A binder for this site on the Activator of Hsp90 ATPase homologue 1/2-like C-terminal domain-containing protein from Bdellovibrionota faces a mixed chemical problem. It must cover nonpolar side chains while accommodating acidic residues and the exposed backbone of glycine-rich loops. Every structure and outcome here is a computer prediction, and none is a laboratory measurement.

Target sequence: MEPIKSGSKQSATHKGSTPHSKLLVIDRQYDVPVEKLFAAFSSPEALKQWWWPEGIYTDHVEWEFRNGGRYYINMKGYEQGGGGMAGSIEEVVENERIVMTDQFANERGQPISAKEANMPGEWPEKGYITFEFESHGKERSGFTLSQEGIPNELQAECIQGWSQSFDKLQNYLKGSTSQH

Starting minibinder, 63 residues: ERYGFSEKEIKEVKEFFAKHPEIKEEFLKRFGLTEEEFEEKINSPYAPSYLKFIIFFIIKKNQ

Predicted structure:
Amino acid sequence: MEPIKSGSKQSATHKGSTPHSKLLVIDRQYDVPVEKLFAAFSSPEALKQWWWPEGIYTDHVEWEFRNGGRYYINMKGYEQGGGGMAGSIEEVVENERIVMTDQFANERGQPISAKEANMPGEWPEKGYITFEFESHGKERSGFTLSQEGIPNELQAECIQGWSQSFDKLQNYLKGSTSQH
Amino acid sequence: ERYGFSEKEIKEVKEFFAKHPEIKEEFLKRFGLTEEEFEEKINSPYAPSYLKFIIFFIIKKNQ
Repeated sequence: MEPIKSGSKQSATHKGSTPHSKLLVIDRQYDVPVEKLFAAFSSPEALKQWWWPEGIYTDHVEWEFRNGGRYYINMKGYEQGGGGMAGSIEEVVENERIVMTDQFANERGQPISAKEANMPGEWPEKGYITFEFESHGKERSGFTLSQEGIPNELQAECIQGWSQSFDKLQNYLKGSTSQH
Repeated sequence: ERYGFSEKEIKEVKEFFAKHPEIKEEFLKRFGLTEEEFEEKINSPYAPSYLKFIIFFIIKKNQ
């Protein structure tokens, strides 16, 4: 079976599942308007509060939040080492959708391959992350995360990581609302 | 110079897996690694924090 060839072709909504890498899908709902939820993705200051799971953080975010923009979010919380997540923001549709590549980064914020990053498992050249936002009324909203390229043997940890990050996002959104 | 696991972190991982050989065996089987390949990965000067996250997540879950 070939690794992740279908997902790399930018086929619309079904490209992300292969025998080696099932499409990862997570739904989340929040008690805020969709504009407020989406704004938490547009600000490096917001991303610093919620992007990484519990025990992990970023102190350096490069975030060109537009079609074709580049990004790097470093990953801190260990004694040393580094890198993080980097790639390109392929599409931004305000309050509706974000599509971004998902690549490993070295200590200098440059995208590197999974082999260069010494990761186990079979990884594509680029993973993809799609957030699809939806309004559920004036005071409620949500998104669906779809992530392509995570090897099946790593999906449990990835799901748990996102779950922790999205719980931090809940706290961030509540904190922003309560200050007013 | 190390950009992956620190010497302290490598010691911590090795001591845990020595104490819990069944967890090490499951990890190696899950990721299709030999012991030699695993040793190479944790001693590599270049590894992203994602690998650390996965390994320490497993360690913490079993403590």

Mutations always refer to the binder, and each round modifies the running best.

## Round 1: Y46Q and P48S

Both positions lie in the loop before binder helix 4. Y46 grazes target E116, A117 and N118, while P48 rests against target A117 and M119. Scoring the pair suggests better binding, and it becomes the running best.

Q46 remains peripheral, but S48 adds a backbone hydrogen bond to target A117. Serine has the amide hydrogen that proline lacks, which may explain the gain, although neither mutation is tested alone.

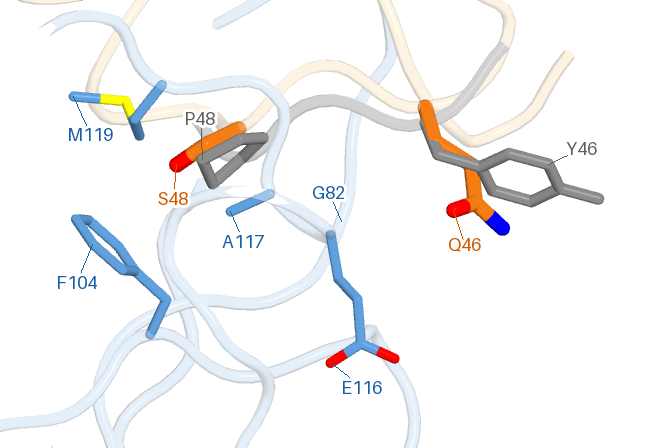
P48S and Y46Q near target E116, A117 and M119, with old side chains gray, new ones orange and target residues blue. In every panel, a dashed line is a polar contact in that particular model; the text goes by what most predictions agree on, which may be fewer bonds.

## Round 2: S49N and F53W

In helix 4, S49 contacts target M75, Y78 and G82, and F53 lies against target P53 and I56. Following these mutations, the binder is predicted to bind more strongly, and both are kept.

N49 hydrogen-bonds to the backbone of target M75 and reaches G81. W53 extends to target M75, E157 and G161. The amide plausibly suits exposed backbone, while the larger ring fills more space.

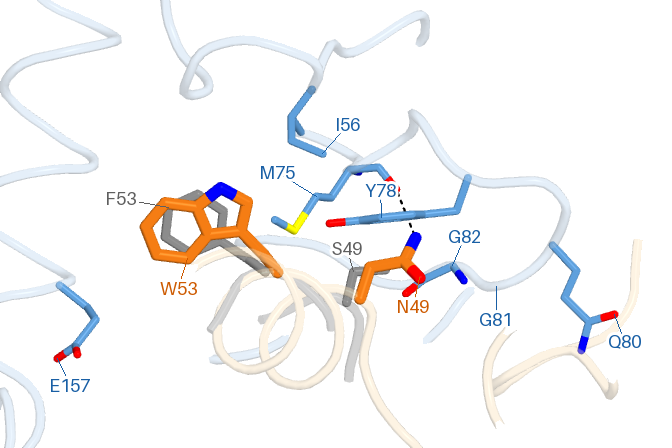
F53W and S49N with target I56, M75, Y78, G82 and E157.

## Round 3: Y50I and W53H

Y50 sits among target W52, M75, G84, F104 and M119, while W53 spans from target P53 to G161. The predicted verdict is strongly destabilizing for binding, so the running best stands.

I50 loses target W52. H53 hydrogen-bonds to target Y78 but gives up I56, E157 and G161. Both side chains are smaller, probably leaving the interface underfilled.

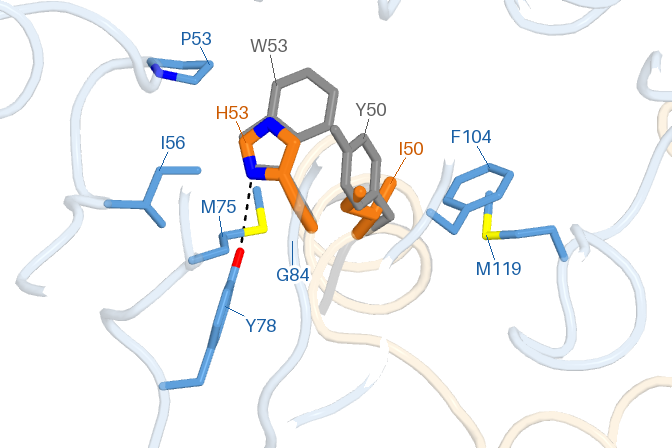
W53H and Y50I with target P53, I56, M75, Y78 and F104.

## Round 4: E9D and N49P

E9, in helix 1, only brushes target Y78 and E79, whereas N49 nestles between target M75 and G82. Scoring suggests poorer binding, and neither mutation is kept.

D9 makes no lasting contact. P49 retains only packing against target M75, and binder S48 loses its bond to target A117. Proline cannot donate hydrogen bonds, a likely handicap here.

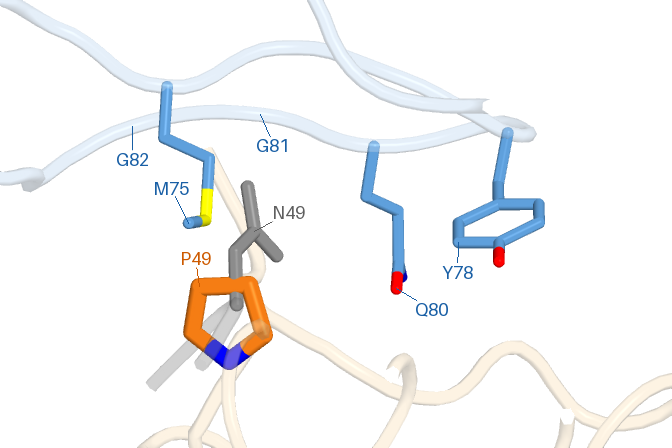
N49P with target M75, Y78, G81 and G82.

## Round 5: F5Q and Q46M

F5, in the N-terminal loop, bonds through its backbone to target Q80, and Q46 skims target E116 to N118. Following these changes, predicted binding is far weaker, and the variant is dropped.

No reliable binding arrangement emerges. The old contacts do not explain this, though the F5 ring might support the binder's own fold.

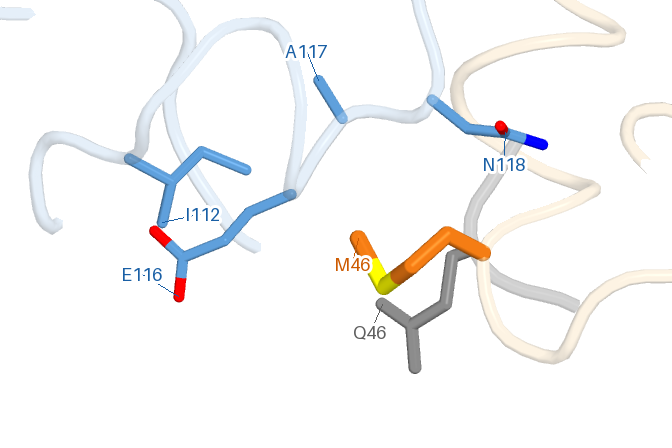
Q46M near target E116, A117 and N118.

## Round 6: E1F and F31D

E1 has no stable target contact, while F31, in helix 2, covers target P120, E153 and L154. The pair is computed to be severely destabilizing for binding and is discarded.

The model cannot place this binder with confidence. Aspartate would put a negative charge against nonpolar surface and beside a glutamate, making F31D the likelier cause.

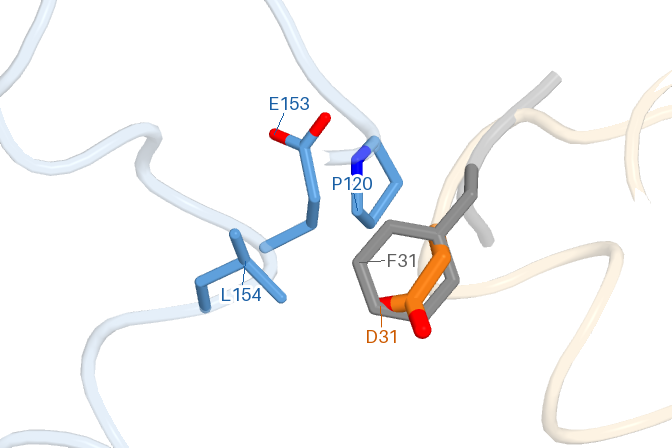
F31D with target P120, E153 and L154.

## Round 7: F5L, L51Y and K61H

F5 holds its backbone bond to target Q80. In helix 4, L51 touches target P120 and K61 hydrogen-bonds to target Q160. Scoring suggests much poorer binding, leaving the running best unchanged.

L5 and H61 lose those bonds, while the bulkier Y51 still meets only target P120. Lost polar contacts or crowding could each contribute.

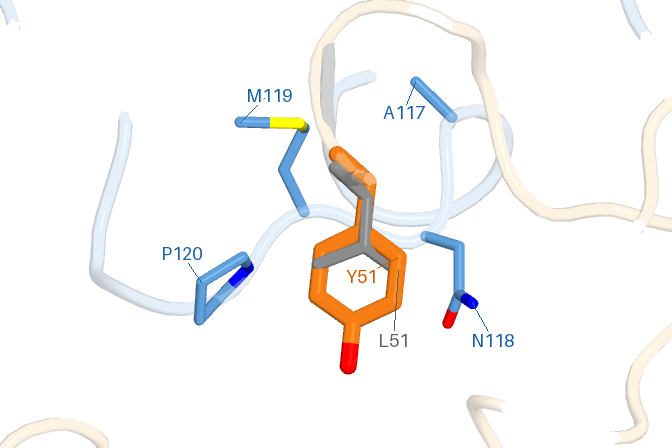
L51Y with target N118, M119 and P120.

## Round 8: Y3F and E40R

Y3 leans on target E107, and E40, in helix 3, scarcely reaches target N118. Following the mutations, the binder is expected to bind about as strongly as before, and they are not adopted.

F3 keeps target E107 and adds G82, while R40 has no steady partner. The tyrosine hydroxyl appears dispensable.

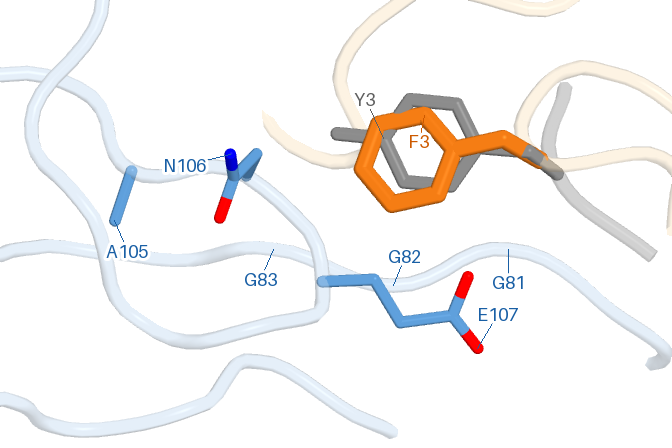
Y3F with target G81, G82 and E107.

## Round 9: Y3H, A47S and Y50M

Y3 contacts target E107, loop residue A47 lightly touches target A117 and N118, and Y50 occupies the patch around target F104. The predicted verdict is stabilizing for binding, and all three enter the running best.

H3 hydrogen-bonds to target E107 and, through its backbone, Q80. S47 bonds to target N118. Flexible M50 keeps target W52, M75, F104 and M119. Added polar bonds with preserved packing probably help, but the credit cannot be divided.

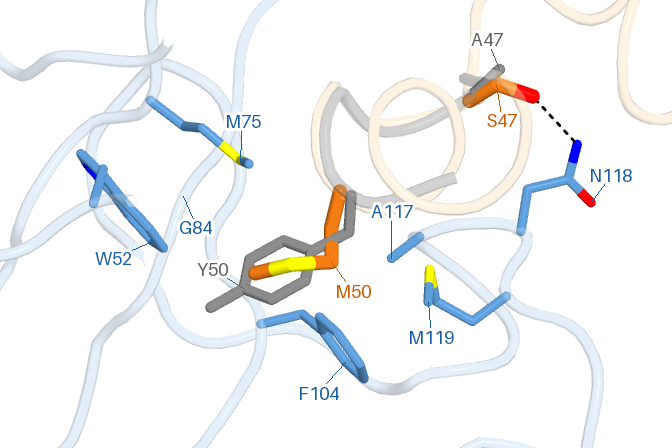
Y50M and A47S with target W52, M75, F104, N118 and M119.

## Round 10: L33Y, S44P and W53F

Loop residues L33 and S44 graze target P120 and N118, respectively, while W53 is extensively packed. Scoring suggests far poorer binding, and the set is rejected.

The complex has no trustworthy predicted geometry. Earlier designs dock with F53, so the smaller ring alone seems an insufficient explanation. The loop mutations may distort the binder.

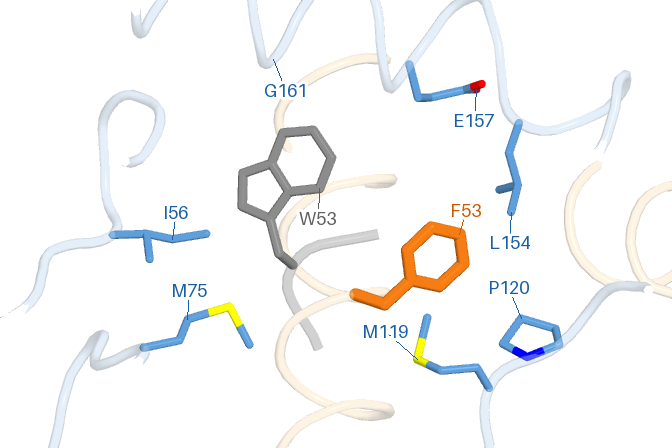
W53F with target I56, M75, E157 and G161.

## Round 11: R2Y, E9D and S47H

R2 and E9 sit at the fringe of target residues Y78 to Q80, and S47 hydrogen-bonds to target N118. Following these changes, modelled binding is weaker, so none is retained.

Y2 gains packing on target E107, but D9 loses contact and H47 forfeits the N118 bond. Histidine may be too large there, though E9D also accompanies the decline in round 4.

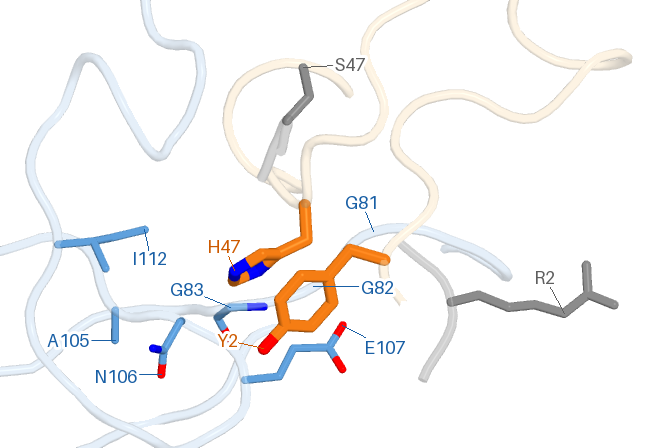
S47H and R2Y with target G81, G82 and E107.

## Round 12: N49P and M50Y

N49 bonds to the backbone of target M75 and G82, and M50 packs between target W52, M75, F104 and M119. The computed effect is destabilizing for binding, and the running best stays.

P49 loses both bonds, and Y50 misses target M75. Tyrosine served in earlier designs, so suspicion again falls mainly on proline.

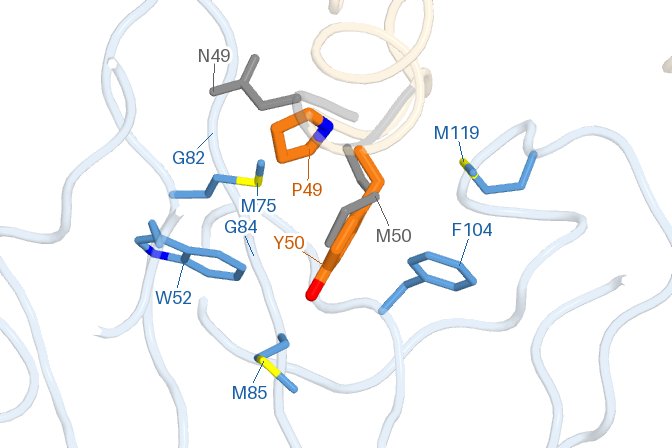
N49P and M50Y with target W52, M75, G82, F104 and M119.

## Round 13: H3Y, K8R and K41M

H3 bonds to target E107, and K8, in helix 1, brushes target E79. K41, in helix 3, bonds to target N118 and packs against P120. Scoring suggests essentially unchanged binding, and the variant is set aside.

Y3 and M41 lose side-chain hydrogen bonds but keep backbone bonds and some packing. R8 forms a salt bridge with target E79. These effects may cancel, or each may be small.

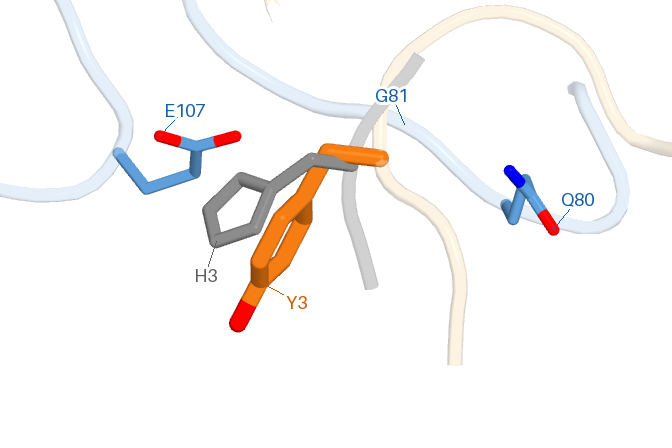
H3Y with target Q80, G81 and E107.

## Round 14: K8R and K24L

K8 makes glancing contact with target E79, and K24, in helix 2, has no consistent partner. Following the pair, predicted binding is about the same, and neither is carried forward.

R8 again pairs with target E79, while L24 stays out of contact. A peripheral salt bridge probably earns little because water competes for both charges.

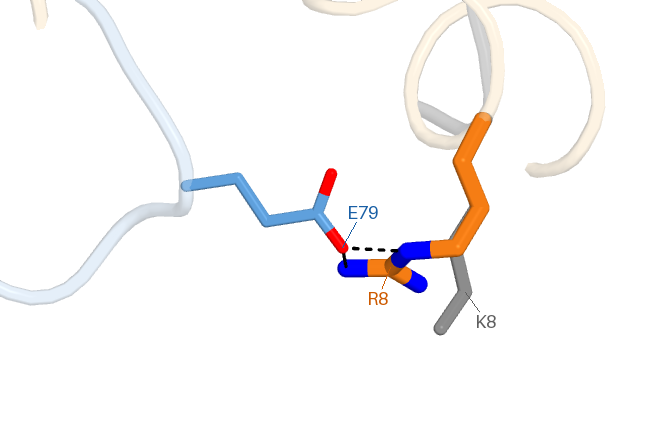
K8R with target E79.

## Round 15: F31Y and K52M

F31 covers target P120, E153 and L154. K52, in helix 4, lies along target Y78 and bonds to the Q80 backbone. The predicted verdict is strongly destabilizing, and the pair is dropped.

Y31 adds a hydrogen bond to target E157, but M52 cannot bond to Q80. Bonds to target E79, G82 and E107 also vanish, suggesting that either mutation may shift the binder.

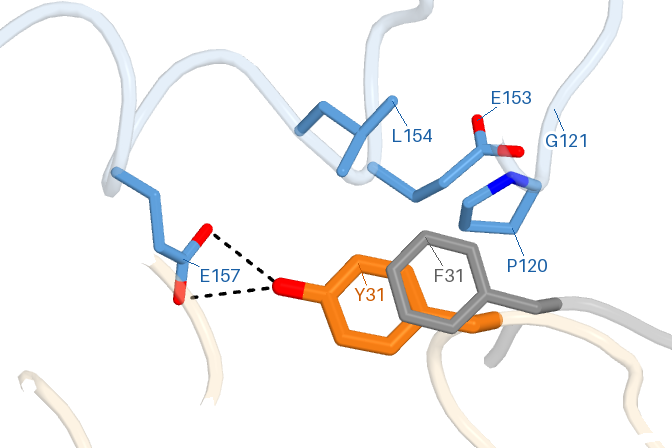
F31Y with target P120, E153, L154 and E157.

## Round 16: R2H, K41E and F57V

R2 skims target Q80, K41 grips target N118 and P120, and F57, in helix 4, rests on target E157 and Q160. Scoring suggests much poorer binding, so the running best holds.

H2 takes over from binder H3 against target E107. E41 loses its hydrogen bonds and target P120, and V57 hardly reaches its neighbors. The shorter side chains at 41 and 57 plausibly leave gaps.

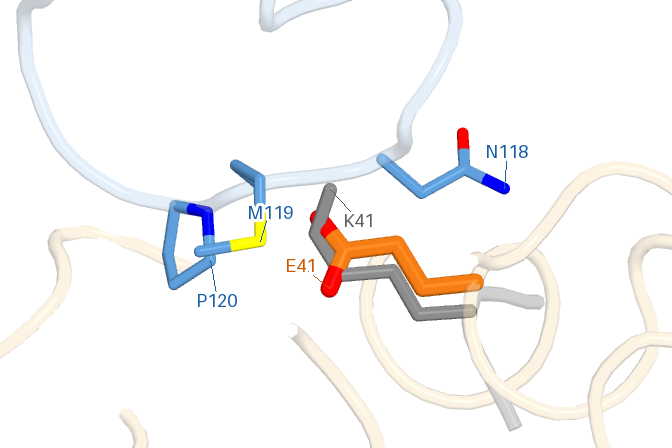
K41E with target N118, M119 and P120.

## Round 17: K41N and I54D

K41 engages target N118 and P120, while I54, in helix 4, meets target L154. Following these mutations, the binder is predicted to bind far more weakly, and both are discarded.

No dependable docked structure results. Burying aspartate against leucine is probably costly, and asparagine may lack the reach of lysine.

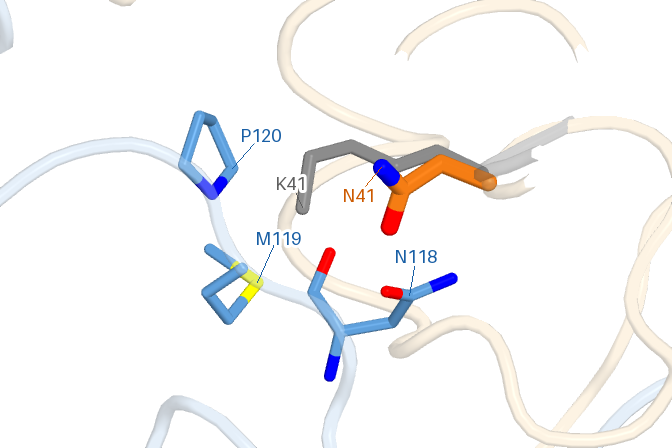
K41N, laid onto the earlier design's pose, with target N118, M119 and P120.

## Round 18: S6N, R30Y and E40K

Loop residue S6 bonds to target E79, and E40 is marginal near target N118. R30, in helix 2, bonds to the target E153 backbone and forms a salt bridge with E157. The computed verdict is strongly destabilizing, and the variant is rejected.

N6 preserves its contacts and K40 makes no steady ones. Y30 loses both polar interactions, and binder W53 loses target E157, implicating the removal of arginine.

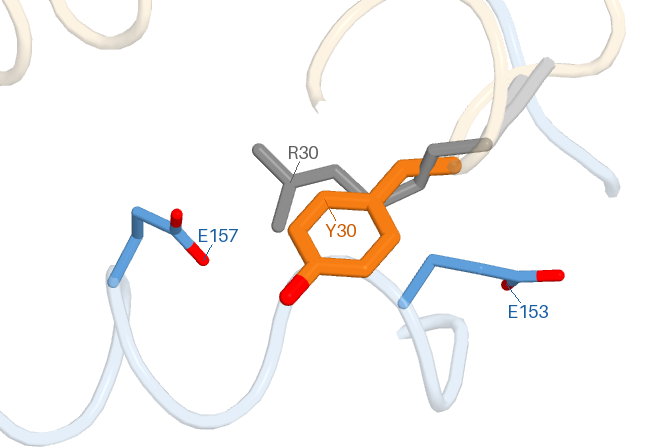
R30Y with target E153 and E157.

## The design and its target

The best design comes from round 9 and carries Y3H, Y46Q, A47S, P48S, S49N, Y50M and F53W. Its interface is confidently modelled, and its predicted binding is far better than that of the starting design.

Final sequence: ERHGFSEKEIKEVKEFFAKHPEIKEEFLKRFGLTEEEFEEKINSPQSSNMLKWIIFFIIKKNQ

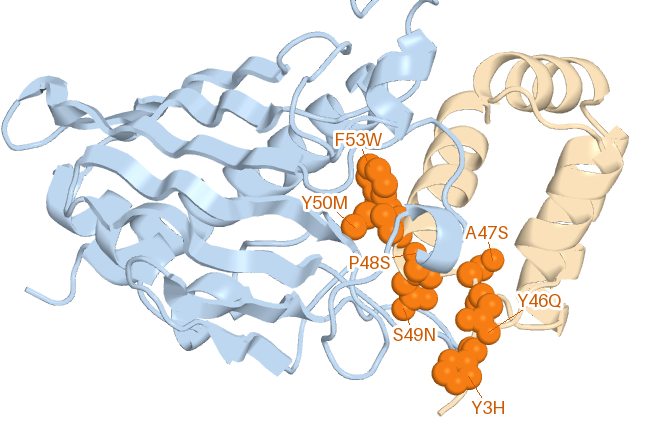
The final complex, with the target pale blue, the binder pale orange and side chains that differ from the start as orange spheres.

Since mutations come in groups, preferences at individual positions remain inferences. The predictions favor a well-filled interface along binder helix 4: tryptophan at 53, methionine or tyrosine at 50, and nonpolar residues at 51, 54 and 57. Phenylalanine at binder position 31 extends this cover over target P120 and L154.

Around that core, they favor hydrogen-bonding partners for the target's loops: serines at binder positions 47 and 48, asparagine at 49 and lysine at 52. Binder position 41 suits a long side chain such as lysine or methionine, and arginine at 30 complements target E153 and E157. Binder positions 3, 8 and 24 appear tolerant. The predictions argue against aspartate at 31 or 54, proline at 49, replacing F5, and shrinking the side chains at 53 or 57.